Side-chain swaps in a minibinder against a putative DnaK

The target is a putative bacterial chaperone protein, DnaK, possibly just one domain of it.

Target sequence: MQAKEKIAEEKTELEREIAHLKSLEATDKSDLDLQNWRFKSAIEDLKRQNRKLEEENIALKERDYGLNEQLTLQPQKPQ

Starting binder: SLSEEIREEIEKLSEKQKSLQEKFDKLEKPLEKLIEIVEKRIEKGGPESIEKQKKQLEEIEFLIKELRKSFKENKEIREKIKERLN

Backbone model:
């Protein structure tokens, strides 16, 4: 009967859909872990580079302080 | 002169920060999109491990905010010095 074949076809399609959904879920979870790791690694690298920049800015601030102190200790002529 | 040396260093550091900020900007929009994907998965009843991944992404967003604050503070230091030299 056509009804028996139609039910068997619907069961097969449902089983394929369930397998597909399980495959997508597992893939998505693994891909999300990889993406999280990539972003964390990139941000930690940028954070390290920024720390070096912060140290250079502090050194610049100290040089400027020394320059300002030198100018204060030397008499300056008005211009 | 010392003033010229300090101006040159300001320019050098500004270029370094610009390069670093460009690398940072390239990460921000893809990260926002990934967070949207994770939030949609949680709304659809995703597995408990997805909540852990959301927490990790939120920690990364916090680091991004800290970097933006550092960029602003570093730039302010250089701008104040530049104003004094003019």
């Amino acid at each position: 009967m056509q009804a028996k074949e139609k039910i068997a076809e619907e069961k097969t399609e449902l089983e394929r859909e369930i397998a597909h959904l399980k495959s997508l879920e597992a893939t998505d979870k693994s891909d999300l872990d990889l993406q999280n790791w990539r972003f964390k690694s990139a941000i930690e690298d940028l954070k390290r580079q920024n720390r070096k920049l912060e140290e250079e800015n502090i050194a610049l601030k100290e040089r400027d302080y020394g320059l300002n102190e030198q100018l204060t200790l030397q008499p300056q002529k008005p211009q | 002169s010392l003033s010229e040396e300090i101006r040159e260093e300001i320019e050098k550091l500004s270029e370094k920060q610009k390069s670093l900020q460009e690398k940072f900007d390239k990460l921000e929009k893809p990260l926002e999109k990934l967070i949207e994907i994770v939030e949609k998965r949680i709304e659809k009843g995703g597995p408990e491990s997805i909540e852990k991944q959301k927490k990790q992404l939120e920690e990364i967003e916090f680091l991004i905010k800290e970097l933006r604050k550092s960029f602003k503070e570093n730039k302010e230091i250089r701008e104040k010095i530049k104003e004094r030299l003019n």

Every structure and outcome here is a computed prediction, untested by experiment.

Design 1. We begin with Leu20→Thr in the binder's first helix, where the leucine rests against the target's Leu46, Gln49 and Asn50. This swap versus the reference, our best design so far: far weaker predicted binding. No reliable bound structure emerges. Threonine is shorter, more polar and less suited to a helix, so it probably cannot fill the leucine's place.

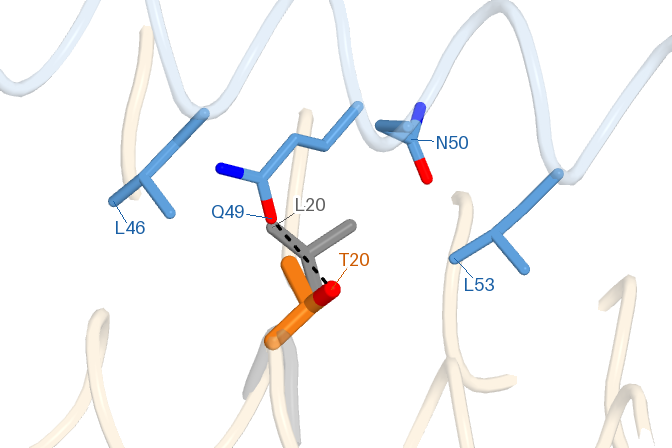
Leu20→Thr beside Leu46, Gln49, Asn50 and Leu53, with the old side chain gray, the new one orange and target residues blue. Here and below, any dashes link polar atoms that lie close in one sampled model; only those that persist from model to model count as bonds in the text.

Design 2. In the second helix, Asn74 lies against the target's Glu54 and Asn57. Introduce Asn74→Lys and what you get is no real shift in predicted binding. Lysine keeps those neighbors, reaches target Leu53 and hydrogen-bonds to target Asn50, but the binder's Ser70 loses its bond to Glu54. Gains and losses may cancel, and the reference stays.

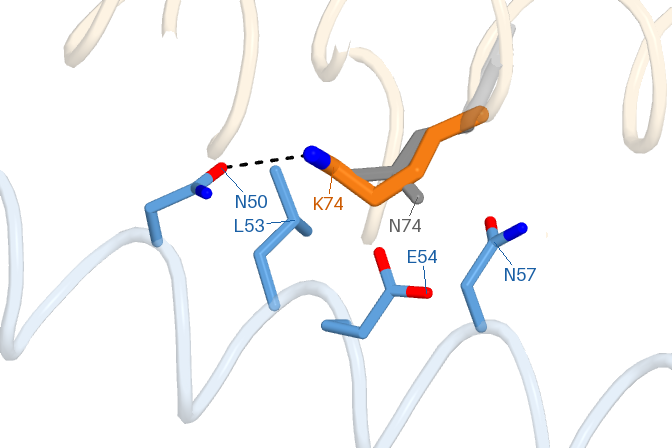
Asn74→Lys with target Asn50, Leu53, Glu54 and Asn57.

Design 3. Further along, Arg78 hydrogen-bonds to the target's Asn57. The likely effect of Arg78→Val is that binding gets weaker. The complex is too uncertain to read contacts from, but valine has no side-chain donor, so losing that bond is a plausible cause.

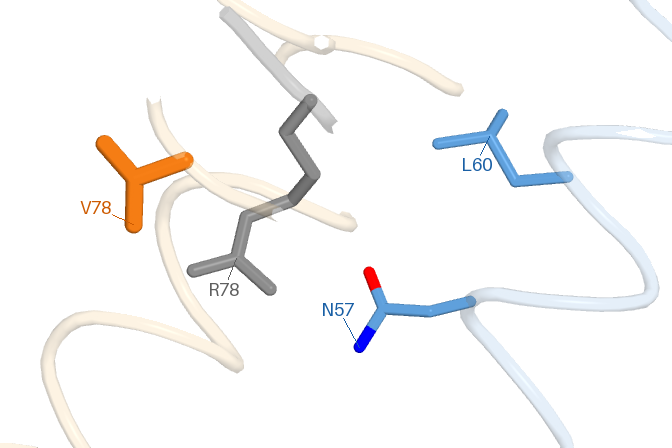
Arg78→Val, laid onto the earlier design's pose, with target Asn57 and Leu60.

Design 4. Now take Leu2→Asp and Leu27→Glu together, both in the first helix. Leu2 touches the target's Leu67, and Leu27 its Phe39 and Ala42. The pair versus the reference: stronger predicted binding. Asp2 still meets Leu67, Glu27 shifts to target Ile43, and the binder's Ile77 picks up target Lys61. These contacts don't readily explain the gain, and we cannot credit either swap alone. This becomes the reference.

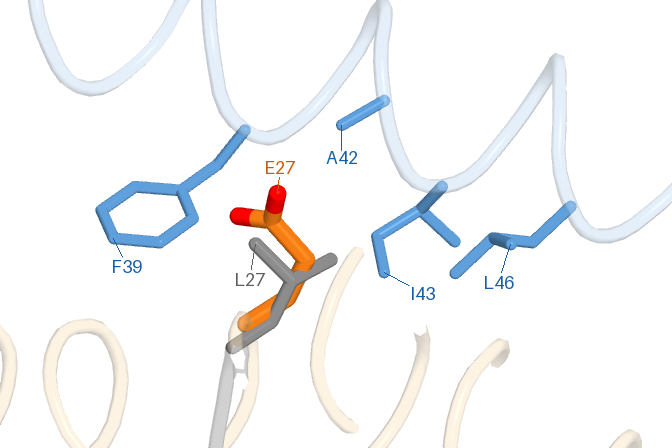
Leu27→Glu with target Phe39, Ala42, Ile43 and Leu46.

Design 5. Glu27 now leans on the target's Ile43, while Asn74 still meets its Glu54 and Asn57. Introduce Glu27→Asp with Asn74→Thr and what you get is a steep decline in predicted binding. There is no trustworthy pose to inspect. Both newcomers are short and favor helices poorly, so reach or helix stability could suffer, though we can't tell which swap is responsible.

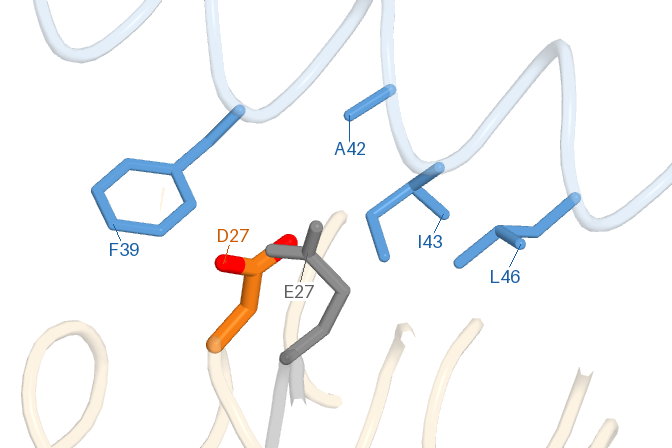
Glu27→Asp with target Phe39, Ala42, Ile43 and Leu46.

Design 6. The binder's Gln53, early in the second helix, touches the target's Leu32 and hydrogen-bonds to its Asp33. The likely effect of Gln53→Leu is that binding gets weaker. Leucine sits against target Leu32 and Asn36 but cannot bond to Asp33, and the binder's Leu34 and Val38 slip off Leu32. In this reference, those losses may outweigh the new packing.

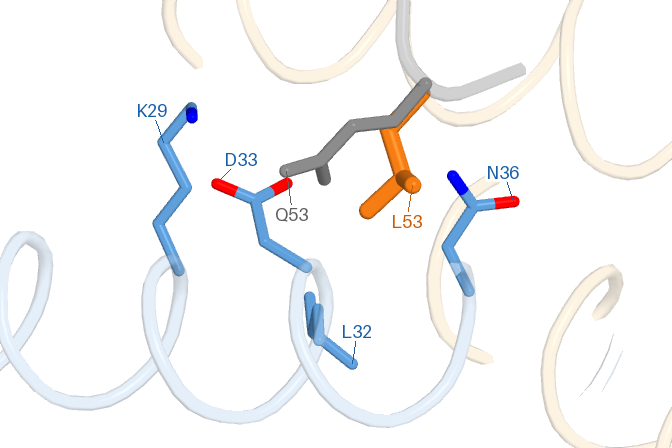
Gln53→Leu with target Lys29, Leu32, Asp33 and Asn36.

Design 7. Here Gln53→Leu comes with Glu5→Lys. Gln53 has the same partners, and Glu5, in the first helix, forms a salt bridge with the target's Arg63. The pair versus the reference: weaker predicted binding. The leucine settles as before, and Lys5 finds no lasting partner. A positive charge should suit Arg63 poorly, but Gln53→Leu already loses ground alone, so lysine's share is unclear.

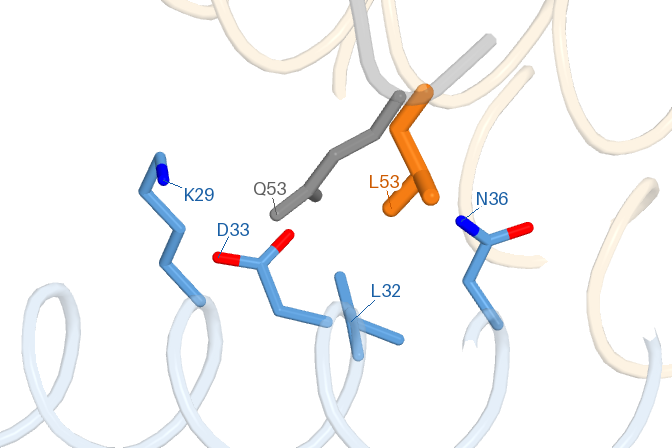
Gln53→Leu with target Lys29, Leu32, Asp33 and Asn36.

Design 8. Back to Asn74, beside the target's Glu54 and Asn57. Introduce Asn74→Gln and what you get is an improvement in predicted binding. Glutamine keeps those neighbors, reaches target Leu53, and hydrogen-bonds to both Asn50 and Asn57 on the target. Lysine also had the reach but made no bond to Asn57, so the advantage probably lies in a longer amide that can both donate and accept. We carry this forward as the reference.

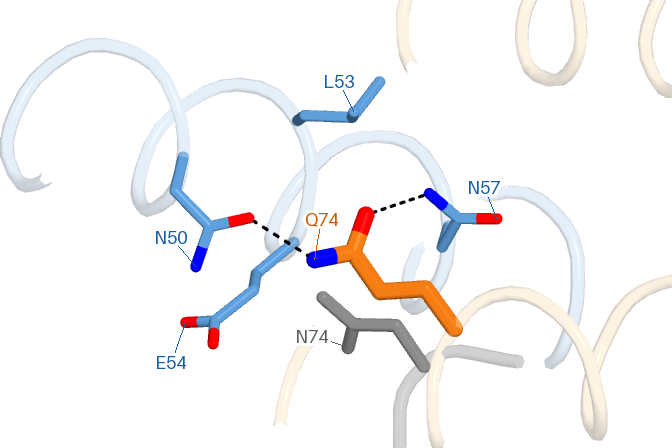
Asn74→Gln with target Asn50, Leu53, Glu54 and Asn57.

Design 9. The binder's Pro30 and Leu31, in the first helix, both lie against the target's Phe39. The likely effect of Pro30→His with Leu31→Asp is that binding gets weaker. Both new residues still touch Phe39, so contact alone doesn't explain it. An aromatic ring generally prefers nonpolar company, which makes the charged aspartate a suspect, though histidine may contribute.

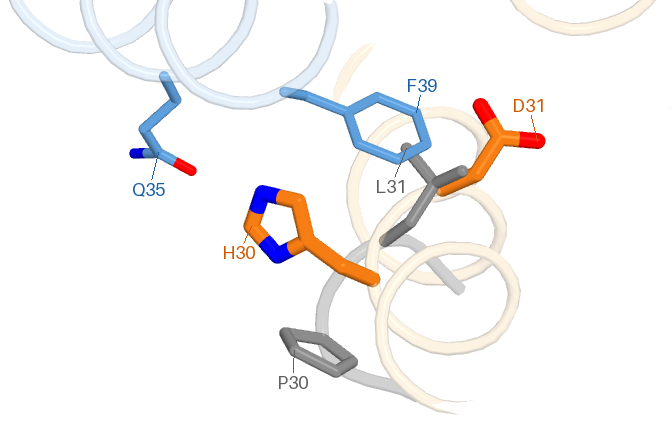
Pro30→His and Leu31→Asp with target Gln35 and Phe39.

Design 10. Next is Leu13→Ala, at a first-helix leucine nestled among the target's Leu53, Glu56, Asn57 and Leu60. This swap versus the reference: weaker predicted binding. Alanine only grazes Leu53, Glu56 and Asn57, and misses Leu60. It probably leaves a hollow between the target's leucines, and a new salt bridge from binder Glu9 to target Arg63 doesn't make up for it.

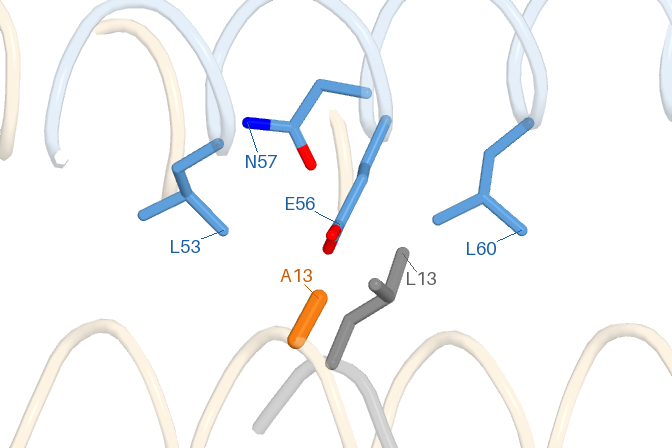
Leu13→Ala with target Leu53, Glu56, Asn57 and Leu60.

Design 11. In the current reference, Gln53 touches the target's Leu32 and hydrogen-bonds to its Asp33 and Asn36. Introduce Gln53→Leu here and what you get is no appreciable shift in predicted binding. Leucine again meets Leu32 and Asn36, but this time the binder's Leu34 and Val38 lose no contacts. The swap's cost may depend on how its neighbors settle. We keep glutamine.

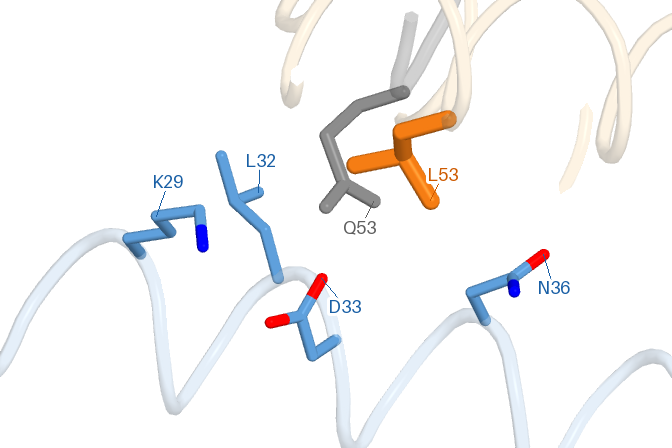
Gln53→Leu with target Lys29, Leu32, Asp33 and Asn36.

Design 12. Pro47, in the loop between the binder's helices, touches the target's Glu25. The likely effect of Pro47→Asn is that binding gets neither stronger nor weaker. Asparagine only brushes Glu25, while binder Glu27 gains a salt bridge to target Arg38. The loop contact seems to matter little, and the reference stays.

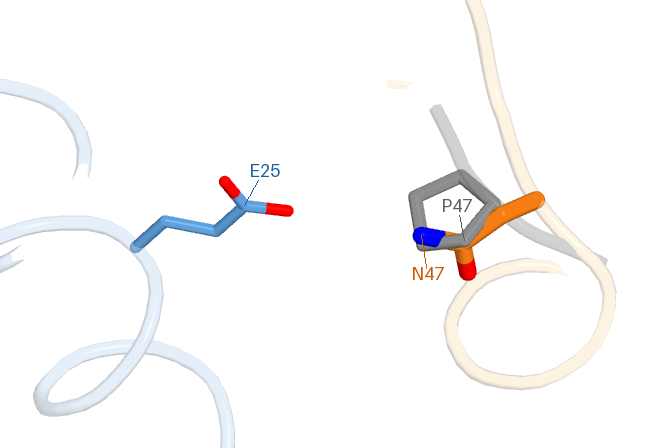
Pro47→Asn with target Glu25, the old binder laid onto the new pose.

Design 13. Consider Glu9→Val in the first helix, where the glutamate touches the target's Leu60 and sits near the like charge of its Glu56. This swap versus the reference: about equivalent in predicted binding. Valine keeps the Leu60 contact and removes the charge pairing. Perhaps water already screens that repulsion, leaving little to gain. Glu9 remains.

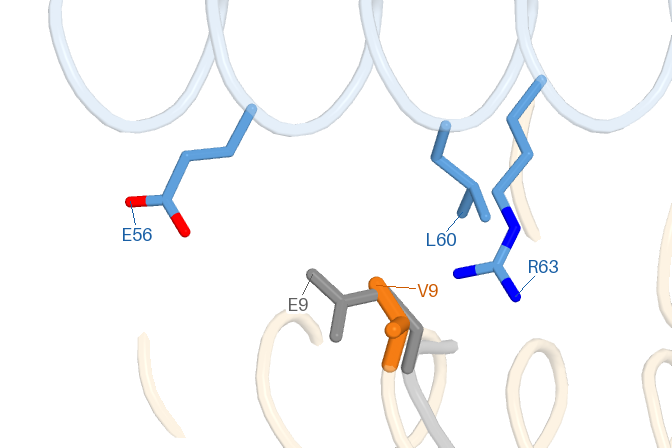
Glu9→Val with target Glu56, Leu60 and Arg63.

Design 14. Phe24, also in the first helix, rests on the target's Leu46. Introduce Phe24→Val and what you get is an improvement in predicted binding. Valine hardly reaches Leu46, yet the binder's Glu27 and Ile60 both gain contact with target Ile43. Removing the ring may let the helices settle better, although Ile60 makes the same gain in designs that don't improve. This is our new reference.

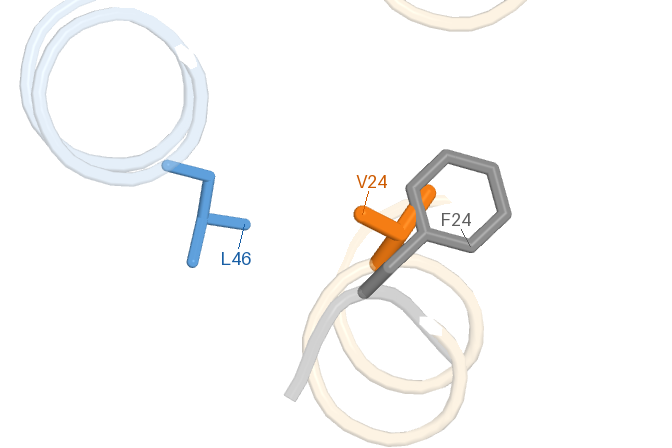
Phe24→Val with target Leu46.

Design 15. With Val24 in place, Gln53 touches the target's Leu32 and hydrogen-bonds to its Asp33 and the backbone of its Lys29. The likely effect of Gln53→Leu is that binding gets neither stronger nor weaker. Leucine trades those bonds for packing against Leu32 and Asn36, apparently an even exchange. Binder Val38 leaves Leu32 here too, so that loss alone can't explain the decline in design 6. Glutamine stays.

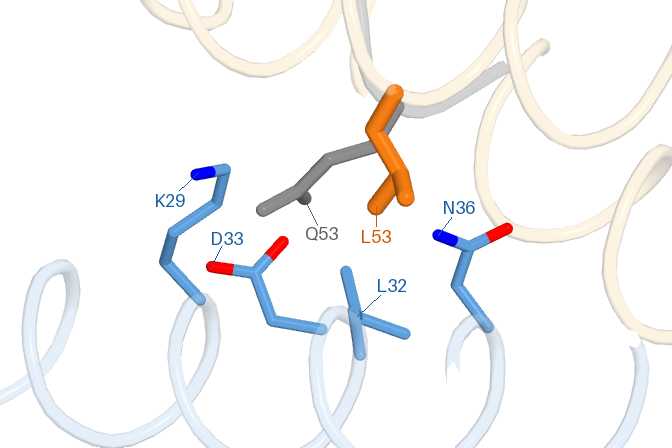
Gln53→Leu with target Lys29, Leu32, Asp33 and Asn36.

Design 16. Now Arg41→Lys, at the end of the first helix, where arginine forms a salt bridge with the target's Asp28. This swap versus the reference: roughly equivalent predicted binding. Lysine makes the same bridge, suggesting that either positive side chain will serve. We keep the reference.

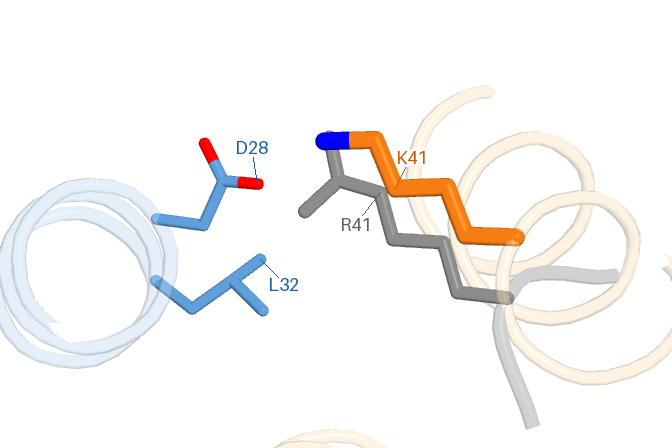
Arg41→Lys with target Asp28 and Leu32.

Design 17. The binder's Leu20 still lies against the target's Leu46, Gln49 and Asn50, and its Pro47 against Glu25. Introduce Leu20→His with Pro47→Ala and what you get is a decline in predicted binding. Histidine meets target Gln49 and Leu53 but leaves Leu46 and Asn50, while alanine scarcely reaches Glu25. Since position 47 tolerated asparagine and position 20 fared badly with threonine, histidine is the likelier cause, though it isn't tested alone.

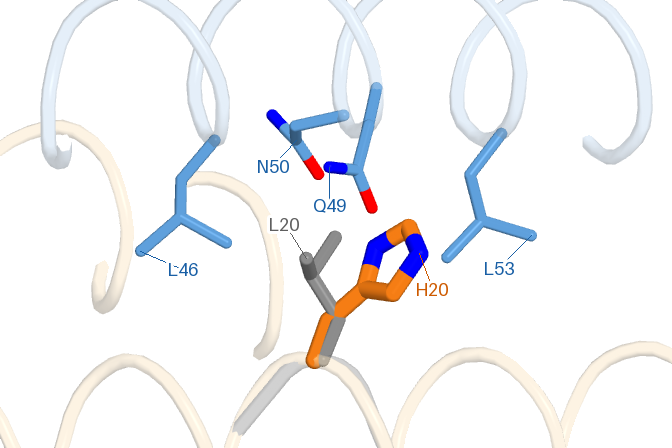
Leu20→His with target Leu46, Gln49, Asn50 and Leu53.

The best overall is design 14, which carries Leu2→Asp, Leu27→Glu, Asn74→Gln and Phe24→Val. Its interface is modelled with confidence, and it is predicted to bind far better than the starting binder.

Final binder: SDSEEIREEIEKLSEKQKSLQEKVDKEEKPLEKLIEIVEKRIEKGGPESIEKQKKQLEEIEFLIKELRKSFKEQKEIREKIKERLN

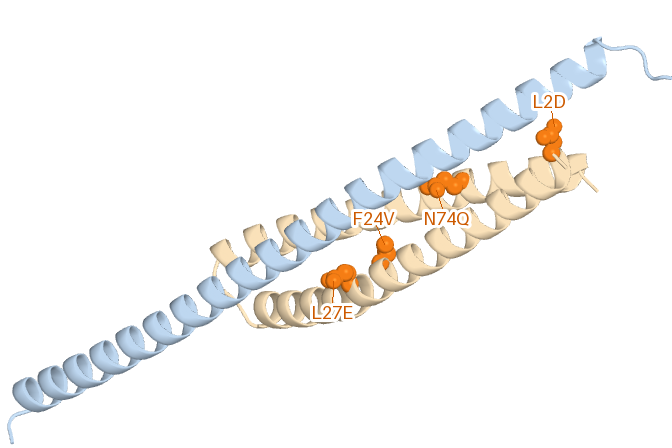
The whole final complex, with the target pale blue, the binder pale orange and side chains that differ from the start as orange spheres.

So what does this target want? The predictions favor two helices running along its own, with leucine-sized nonpolar side chains at binder positions 13 and 20 covering target Leu46, Leu53 and Leu60, and probably nonpolar residues facing target Phe39. Around target Asn50 and Asn57, they favor long hydrogen-bonding side chains, namely the binder's Gln74 and Arg78. Position 24 does better with valine than phenylalanine, and Asp2 and Glu27 are favored as a pair.

The best model also keeps salt bridges from binder Glu5, Arg41 and Arg84 to target Arg63, Asp28 and Asp64, respectively. There is some freedom at binder positions 9, 41 and 47, while leucine at 53 at best matches glutamine. The predictions advise against shrinking Leu13 or Arg78, making position 20 polar, putting histidine and aspartate together against Phe39, or combining Asp27 with Thr74.